The target is a DUF1488 family protein from Caballeronia, and the sequence used may represent one domain of it.

Target sequence: MSADQRGVTFVLASKYGSVECTILRATLEACFWLPPNADDAKTLKIFHDGADRIQAIALRKLLAHPAARLELTTADFLRG

The binder is a nanobody, numbered sequentially along its chain rather than by an antibody scheme.

Starting nanobody: QVKLEESGGGSVQAGGSLRLSCAASGHIDSSYIMGWFRQVPGKEREGVARIRIGGILFWYADSVRDRFTISQDNAKNTVYLQMNSLKLEDTAIYYCTLSPRGRGPGGPDLEVWGQGTQVTVSS

Predicted complex (target, then binder):
């Protein structure tokens, strides 16, 4: 699986530097309609289709809680 | 319709580097995602790297994340793939892709593909 079993890892480039982010598989399932046991191709399609929302939430979380690494959970998407 | 033209492929020894380029022949803007897929003959294609044009989110396959860097030159409608520390397993045909940004589940995967460029890594 090109996406690992935990989720999809991506890089967010900000004016404060690059941050490695992971959106958890459970988050994709709950918030982005990823089917259970979806293969890598489907998982990456769902991730890329939702990239604008994922980017916005990741940036908001990074600005509130600066870190070198960031995980995106379902809680991050429940606040909208 | 936008056409994509890849260049920069070739043969290299393991541990070496190559830089792929993909020039788009039409106007592109922040409504598009560009990136790279690769295919080993007899296997399904796999995504390598993707970027939203003008965006700050960069995606990489796990196997290449620490070795490959995707970048863009908006003035030239071109994206690049810098491939460092190449391994035998990186041998494949590399395709540049361009697609509209997704709107939700079931949106289109990809709309435009380049002709492909061969990357061969030898020991």
């Amino acid at each position: 699986m090109s996406a690992d079993q935990r989720g999809v890892t991506f890089v967010l480039a900000s004016k404060y530097g690059s941050v490695e982010c992971t959106i958890l598989r459970a988050t994709l399932e709950a918030c982005f309609w990823l089917p259970p046991n979806a293969d890598d191709a489907k998982t990456l399609k769902i991730f890329h289709d939702g990239a604008d929302r994922i980017q916005a939430i990741a940036l908001r979380k990074l600005l509130a809680h600066p870190a070198a690494r960031l995980e995106l959970t379902t809680a991050d998407f429940l606040r909208g | 319709q936008v056409k994509l033209e890849e260049s920069g492929g070739g043969s290299v020894q393991a541990g070496g580097s190559l830089r792929l380029s993909c020039a788009a022949s039409g106007h592109i803007d922040s409504s598009y995602i560009m990136g790279w897929f690769r295919q080993v003959p007899g296997k399904e294609r796999e995504g390598v790297a993707r970027i939203r044009i003008g965006g700050i989110l960069f995606w990489y396959a796990d196997s290449v994340r620490d070795r490959f860097t995707i970048s863009q030159d908006n003035a030239k409608n071109t994206v690049y793939l810098q491939m460092n520390s190449l391994k035998l397993e990186d041998t494949a045909i590399y395709y540049c892709t361009l697609s509209p940004r997704g709107r939700g589940p079931g949106g289109p995967d990809l709309e435009v593909w380049g002709q492909g460029t061969q990357v061969t890594v030898s020991s």

The site combines a target strand, including F10 through A13, with a helical surface that includes L44, F47, H48, D52 and Q55. Initially, the binder's CDR2 runs along the strand, where I56 and F58 form backbone hydrogen bonds, while L57 and W59 lie against hydrophobic side chains. Binder R52 and R101 form salt bridges with target D52. Every structure and binding outcome described here is computed, not measured.

The first design introduces D29Y in CDR1, where the aspartate has no stable contact with the target. Predicted affinity falls relative to the starting nanobody. The variant cannot be placed reliably, and the contacts do not explain the loss.

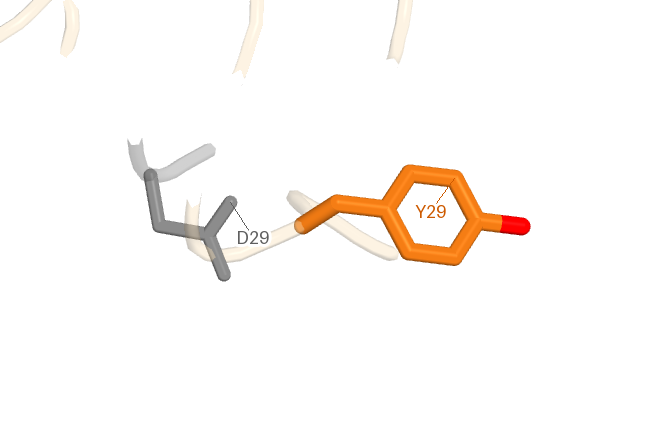
D29Y is overlaid on the earlier pose with no target residue nearby; close-ups show old side chains in gray, new ones in orange and target residues in blue. Only one of the repeated predictions is pictured each time, with dashes for its possible hydrogen bonds; the text goes by what most predictions agree on, which may be fewer bonds.

The next design pairs P108V with D109N at CDR3 positions that make no lasting target contact. It scores below the starting nanobody, and its binding geometry is uncertain. Losing the proline's rigidity or the aspartate's charge could matter, but the two effects are not separated.

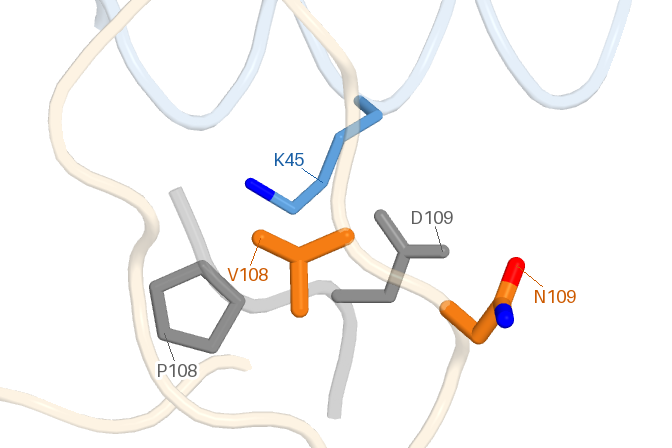
P108V and D109N are shown with target K45.

Y32D replaces a CDR1 tyrosine that does not consistently reach the target. Predicted affinity falls, and no dependable pose emerges. The tyrosine may support the binder's own loops, although the contacts give no evidence on this.

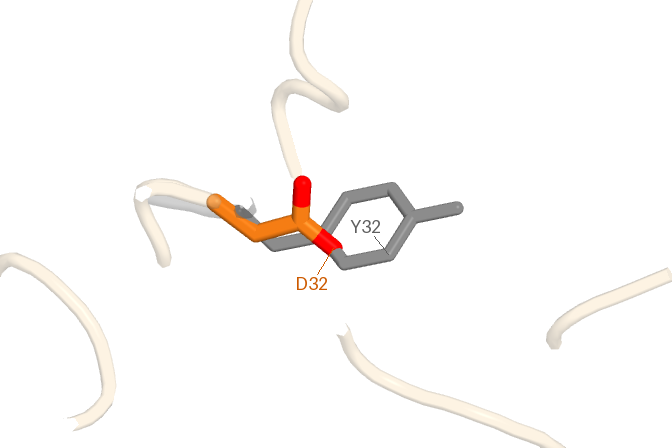
Y32D is overlaid on the earlier pose, with no target residue in range.

In CDR3, R101P replaces an arginine that forms a salt bridge with target D52. This design ranks below the starting nanobody and has no well-defined pose. Proline cannot supply the positive charge and also restricts the backbone, either of which may contribute.

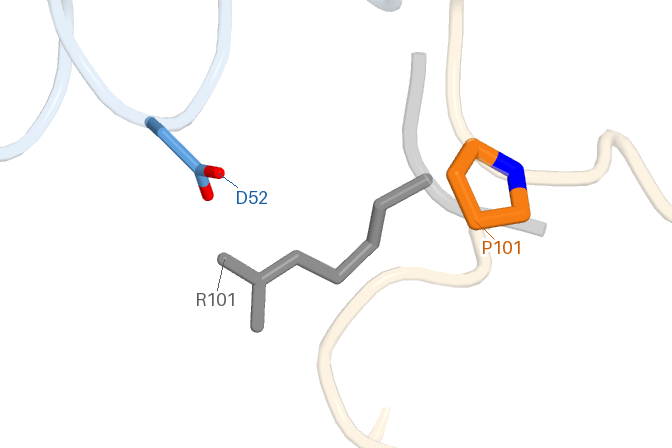
R101P is shown with target D52.

G107E changes a CDR3 glycine that has no persistent target contact. Predicted affinity rises, and this becomes the best design so far. The glutamate only grazes target K45, so a loose attraction between opposite charges or a less flexible loop is more plausible than a firm salt bridge.

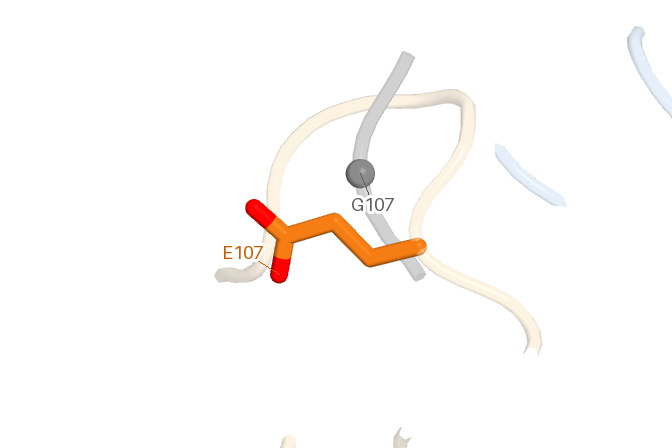
G107E is shown with the earlier binder overlaid on the new pose and no target residue drawn.

On this background, L57D replaces a CDR2 leucine that contacts target F10, L12 and F47 and makes a backbone hydrogen bond to Q55. Predicted affinity falls sharply, and the variant has no reliable placement. A charged carboxylate is probably costly to bury among these hydrophobic residues.

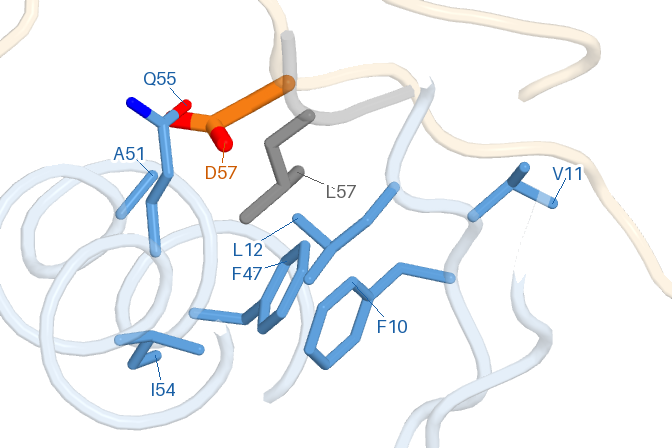
L57D is overlaid on the earlier pose near target F10, L12, F47 and Q55.

R52L and F58M are introduced together in CDR2. Binder R52 touches target A51 and forms a salt bridge with D52, while F58 rests against A13 and pairs its backbone with V11. The design scores far above the best so far, and both substitutions are carried forward. L52 contacts A51 and Q55, and M58 preserves the phenylalanine's interactions. Leucine may suit the small nonpolar patch at A51 better than arginine, but neither substitution can be credited alone.

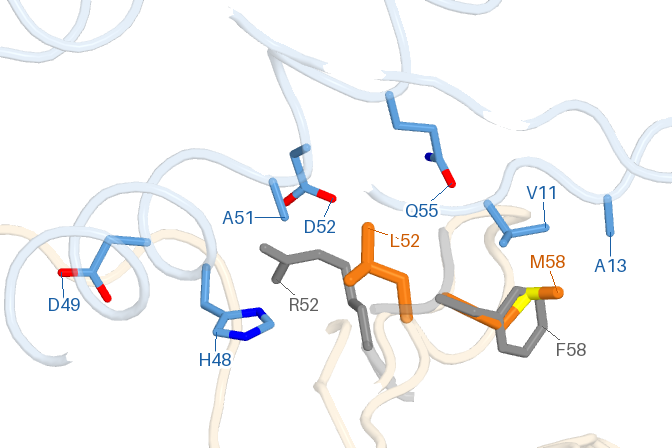
R52L and F58M are shown with target V11, A13, A51, D52 and Q55.

Y32D is now tested on the updated binder, where the tyrosine still lacks a stable target contact. Predicted affinity drops steeply. The aspartate makes no lasting contact either, although new interactions appear elsewhere, including binder S31 with target D52 and binder D109 with target K45. These do not explain the result, which again suggests an indirect role for the tyrosine.

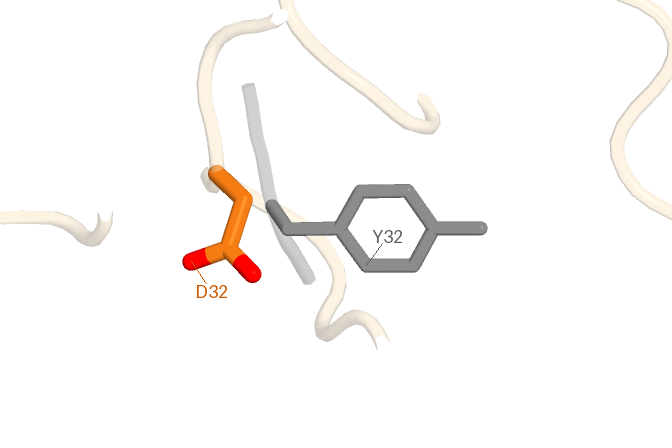
Y32D is shown with no target residue close enough to draw.

Another CDR2 design combines L52V and I56T. L52 touches target A51 and Q55; I56 contacts L12, A13, Q55 and L59, with backbone hydrogen bonds to A13 and Q55. The pair scores far below the best design so far. V52 scarcely reaches A51, and T56 keeps the backbone bonds and adds a hydrogen bond to Q55 but loses L12 and L59. Reduced hydrophobic coverage is a likely cause, though its division between the positions is unknown.

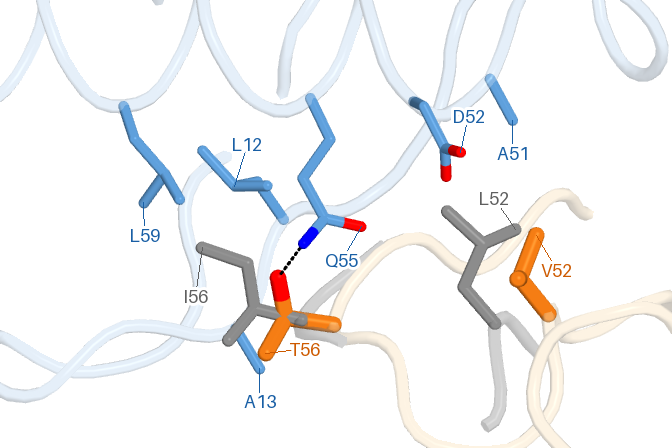
L52V and I56T are shown with target L12, A13, A51, Q55 and L59.

I56V alone shortens the isoleucine that lies against target L12, A13, Q55 and L59. Predicted affinity is essentially unchanged, and isoleucine is retained. Valine loses L12 but preserves the other contacts and the backbone bonds, suggesting that a slightly smaller hydrophobic residue is sufficient.

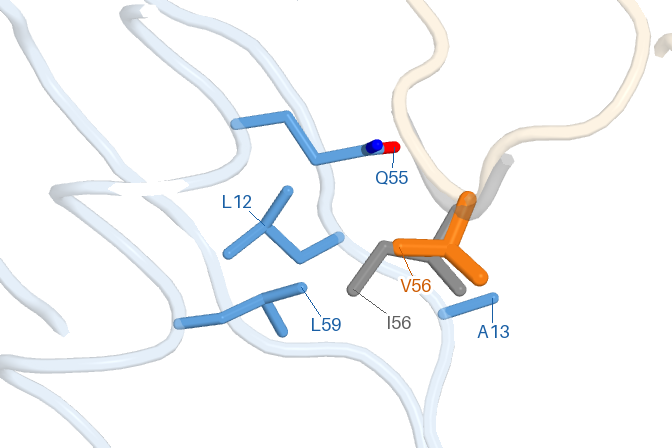
I56V is shown with target L12, A13, Q55 and L59.

R101Y exchanges the CDR3 arginine, which lies against target D52 and forms a salt bridge with it, for an aromatic residue. Predicted affinity falls by a large margin, and the pose becomes uncertain. As with proline, the loss is consistent with a need for positive charge beside D52.

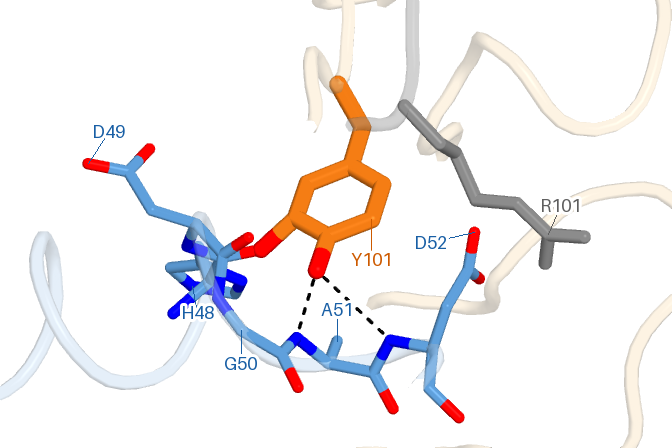
R101Y is shown with target H48, D49, A51 and D52.

I53V shortens a CDR2 residue with no sustained target contact. The design scores above the best so far and replaces it. Valine also stays clear of the target, but binder L57 gains contacts with target A51 and I54, and binder R101 gains a hydrogen bond to the backbone of target D49. The smaller side chain may let the loops settle more favorably.

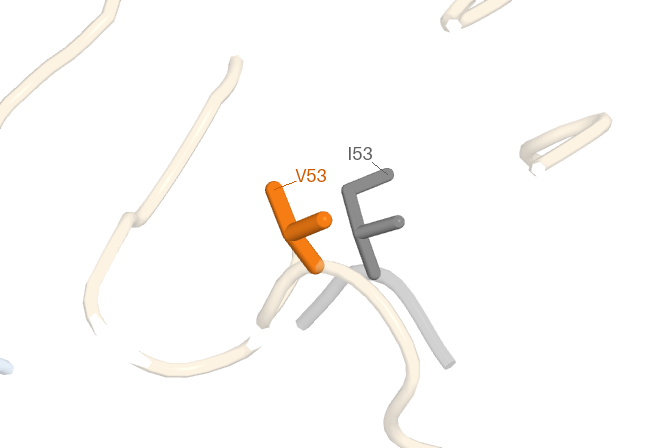
I53V is shown with no target residue nearby.

G55K in CDR2 is then combined with R101H. The glycine only brushes target Q55, whereas the arginine contacts D49 and D52, hydrogen bonding to the former's backbone and forming a salt bridge with the latter. Predicted affinity falls. Binder K55 forms its own salt bridge with D52 and touches Q55, but H101 retains only contact with D52. Binder L57 trades A51 and I54 for L12, and binder G102 loses a hydrogen bond to D49. The relocated charge apparently does not compensate for these changes.

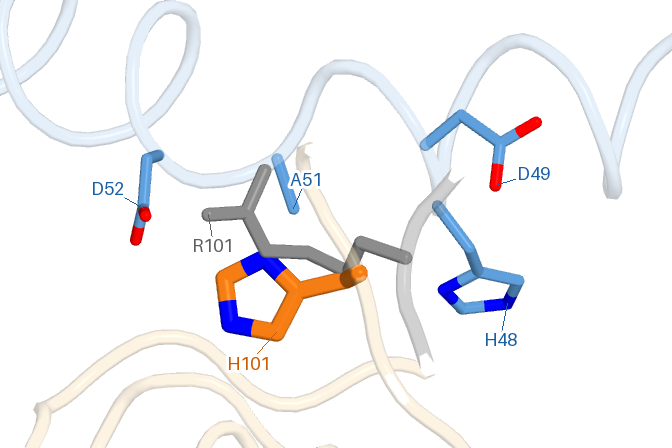
R101H is shown with target H48, D49, A51 and D52.

R101H is also paired with E107D, altering the arginine that engages target D49 and D52 and the glutamate that now makes a backbone hydrogen bond to target K45. This combination scores below the best design so far. H101 touches D52 without a salt bridge, D107 has no stable contact, and binder G102 changes how it bonds to D49. Histidine is shorter than arginine and usually neutral, which may contribute, but E107D could share responsibility.

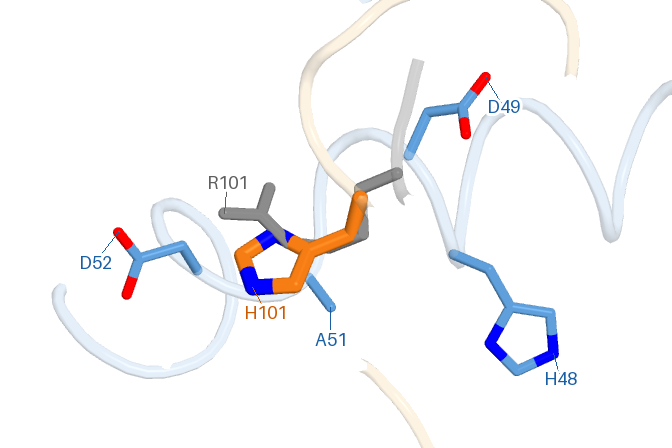
R101H from the design with E107D is shown beside target H48, D49, A51 and D52.

I56W enlarges the CDR2 side chain that meets target L12, A13, Q55 and L59. Predicted affinity falls. Tryptophan keeps the backbone bonds and loses L12, just as valine does, so the contacts alone do not explain the difference. Its bulky ring may be harder to accommodate.

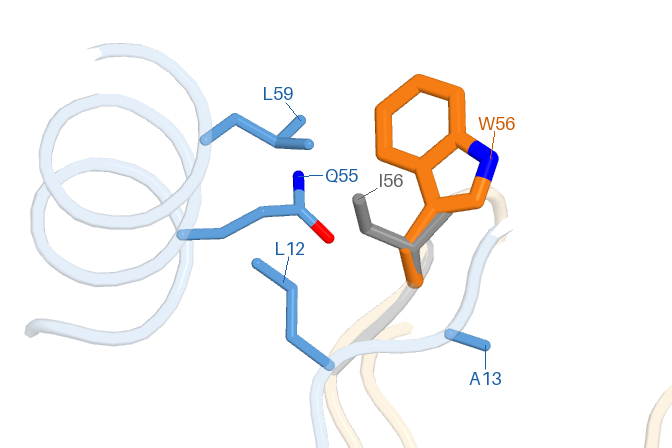
I56W is shown with target L12, A13, Q55 and L59.

L57Q and W59Q place polar amides in CDR2. L57 contacts target F10, F47, A51, I54 and Q55, while W59 spans M1, S2, L44, F47 and H48. The design scores far below the best so far and cannot be positioned with confidence. Together, the glutamines probably remove much of the interface's hydrophobic core.

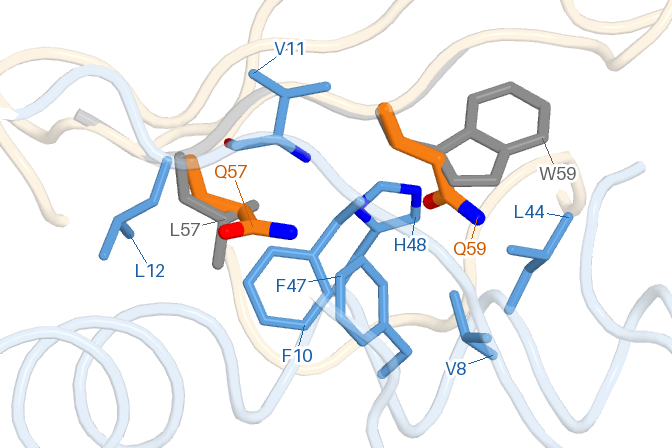
L57Q and W59Q are overlaid on the earlier pose near target F10, L12, L44, F47 and H48.

L57W and M58I instead alter hydrophobic size and shape. L57 occupies the patch around target F10, F47 and I54, and M58 contacts V11 and A13 while pairing its backbone with V11. Predicted affinity falls steeply, leaving no dependable pose. Tryptophan may overfill the leucine's space, or the branched isoleucine may fit poorly against the strand.

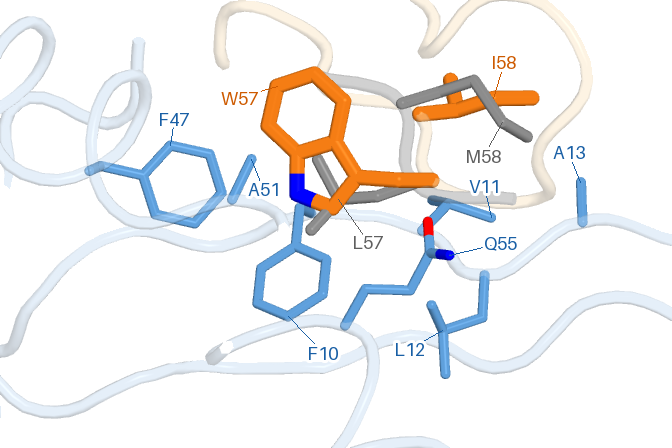
L57W and M58I are shown with target F10, V11, A13 and F47.

G55F adds a ring at the CDR2 glycine that lightly touches target Q55. It scores far below the best design so far. Phenylalanine reaches target A51, D52 and Q55, and binder L52 gains H48, but binder L57, W59 and R101 lose contact with target A51, F47 and D49, respectively. As may also happen with lysine, a large side chain here appears to displace its neighbors, and glycine's backbone freedom could matter too.

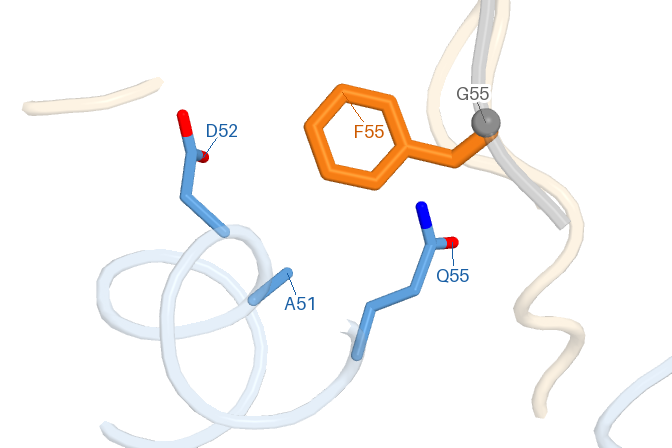
G55F is shown with target A51, D52 and Q55.

The best design overall carries R52L, I53V, F58M and G107E. It scores far above the starting nanobody, and its interface is predicted with confidence.

Final nanobody: QVKLEESGGGSVQAGGSLRLSCAASGHIDSSYIMGWFRQVPGKEREGVARILVGGILMWYADSVRDRFTISQDNAKNTVYLQMNSLKLEDTAIYYCTLSPRGRGPGEPDLEVWGQGTQVTVSS

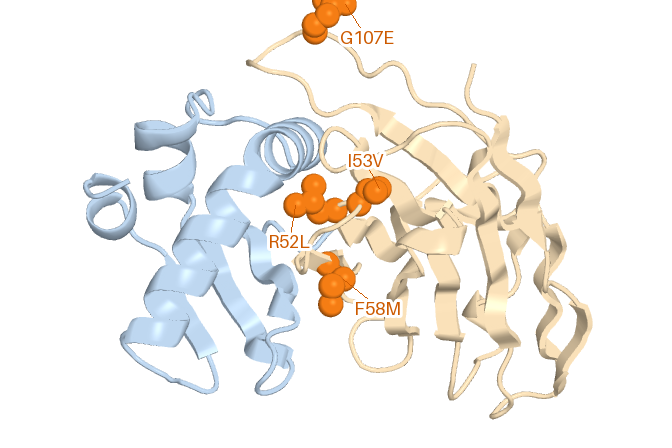
The final complex shows the target in pale blue, the binder in pale orange and the side chains that differ from the start as orange spheres.

For this target, the predictions favor an interface centered on binder positions 56 to 59, with the backbones of 56 and 58 paired to target A13 and V11. Position 56 suits a compact hydrophobic residue, isoleucine or valine. Leucine at 57 fits the patch around target F10, F47 and I54, and tryptophan at 59 covers L44, F47 and H48. Leucine at 52 and methionine at 58 are favored as a pair, with valine at 53 apparently helping indirectly. Around this core, the predictions favor arginine at 101 against target D49 and D52, and glutamate at 107 near K45.

They argue against aspartate at 57, paired glutamines at 57 and 59, large side chains at 55 or 56, and replacing R101. Tryptophan at 57 is also suspect, though it is tested only with M58I. Binder Y32 is best preserved despite lying outside the contact surface, and additional contacts are no guarantee of higher predicted affinity when existing ones are disturbed.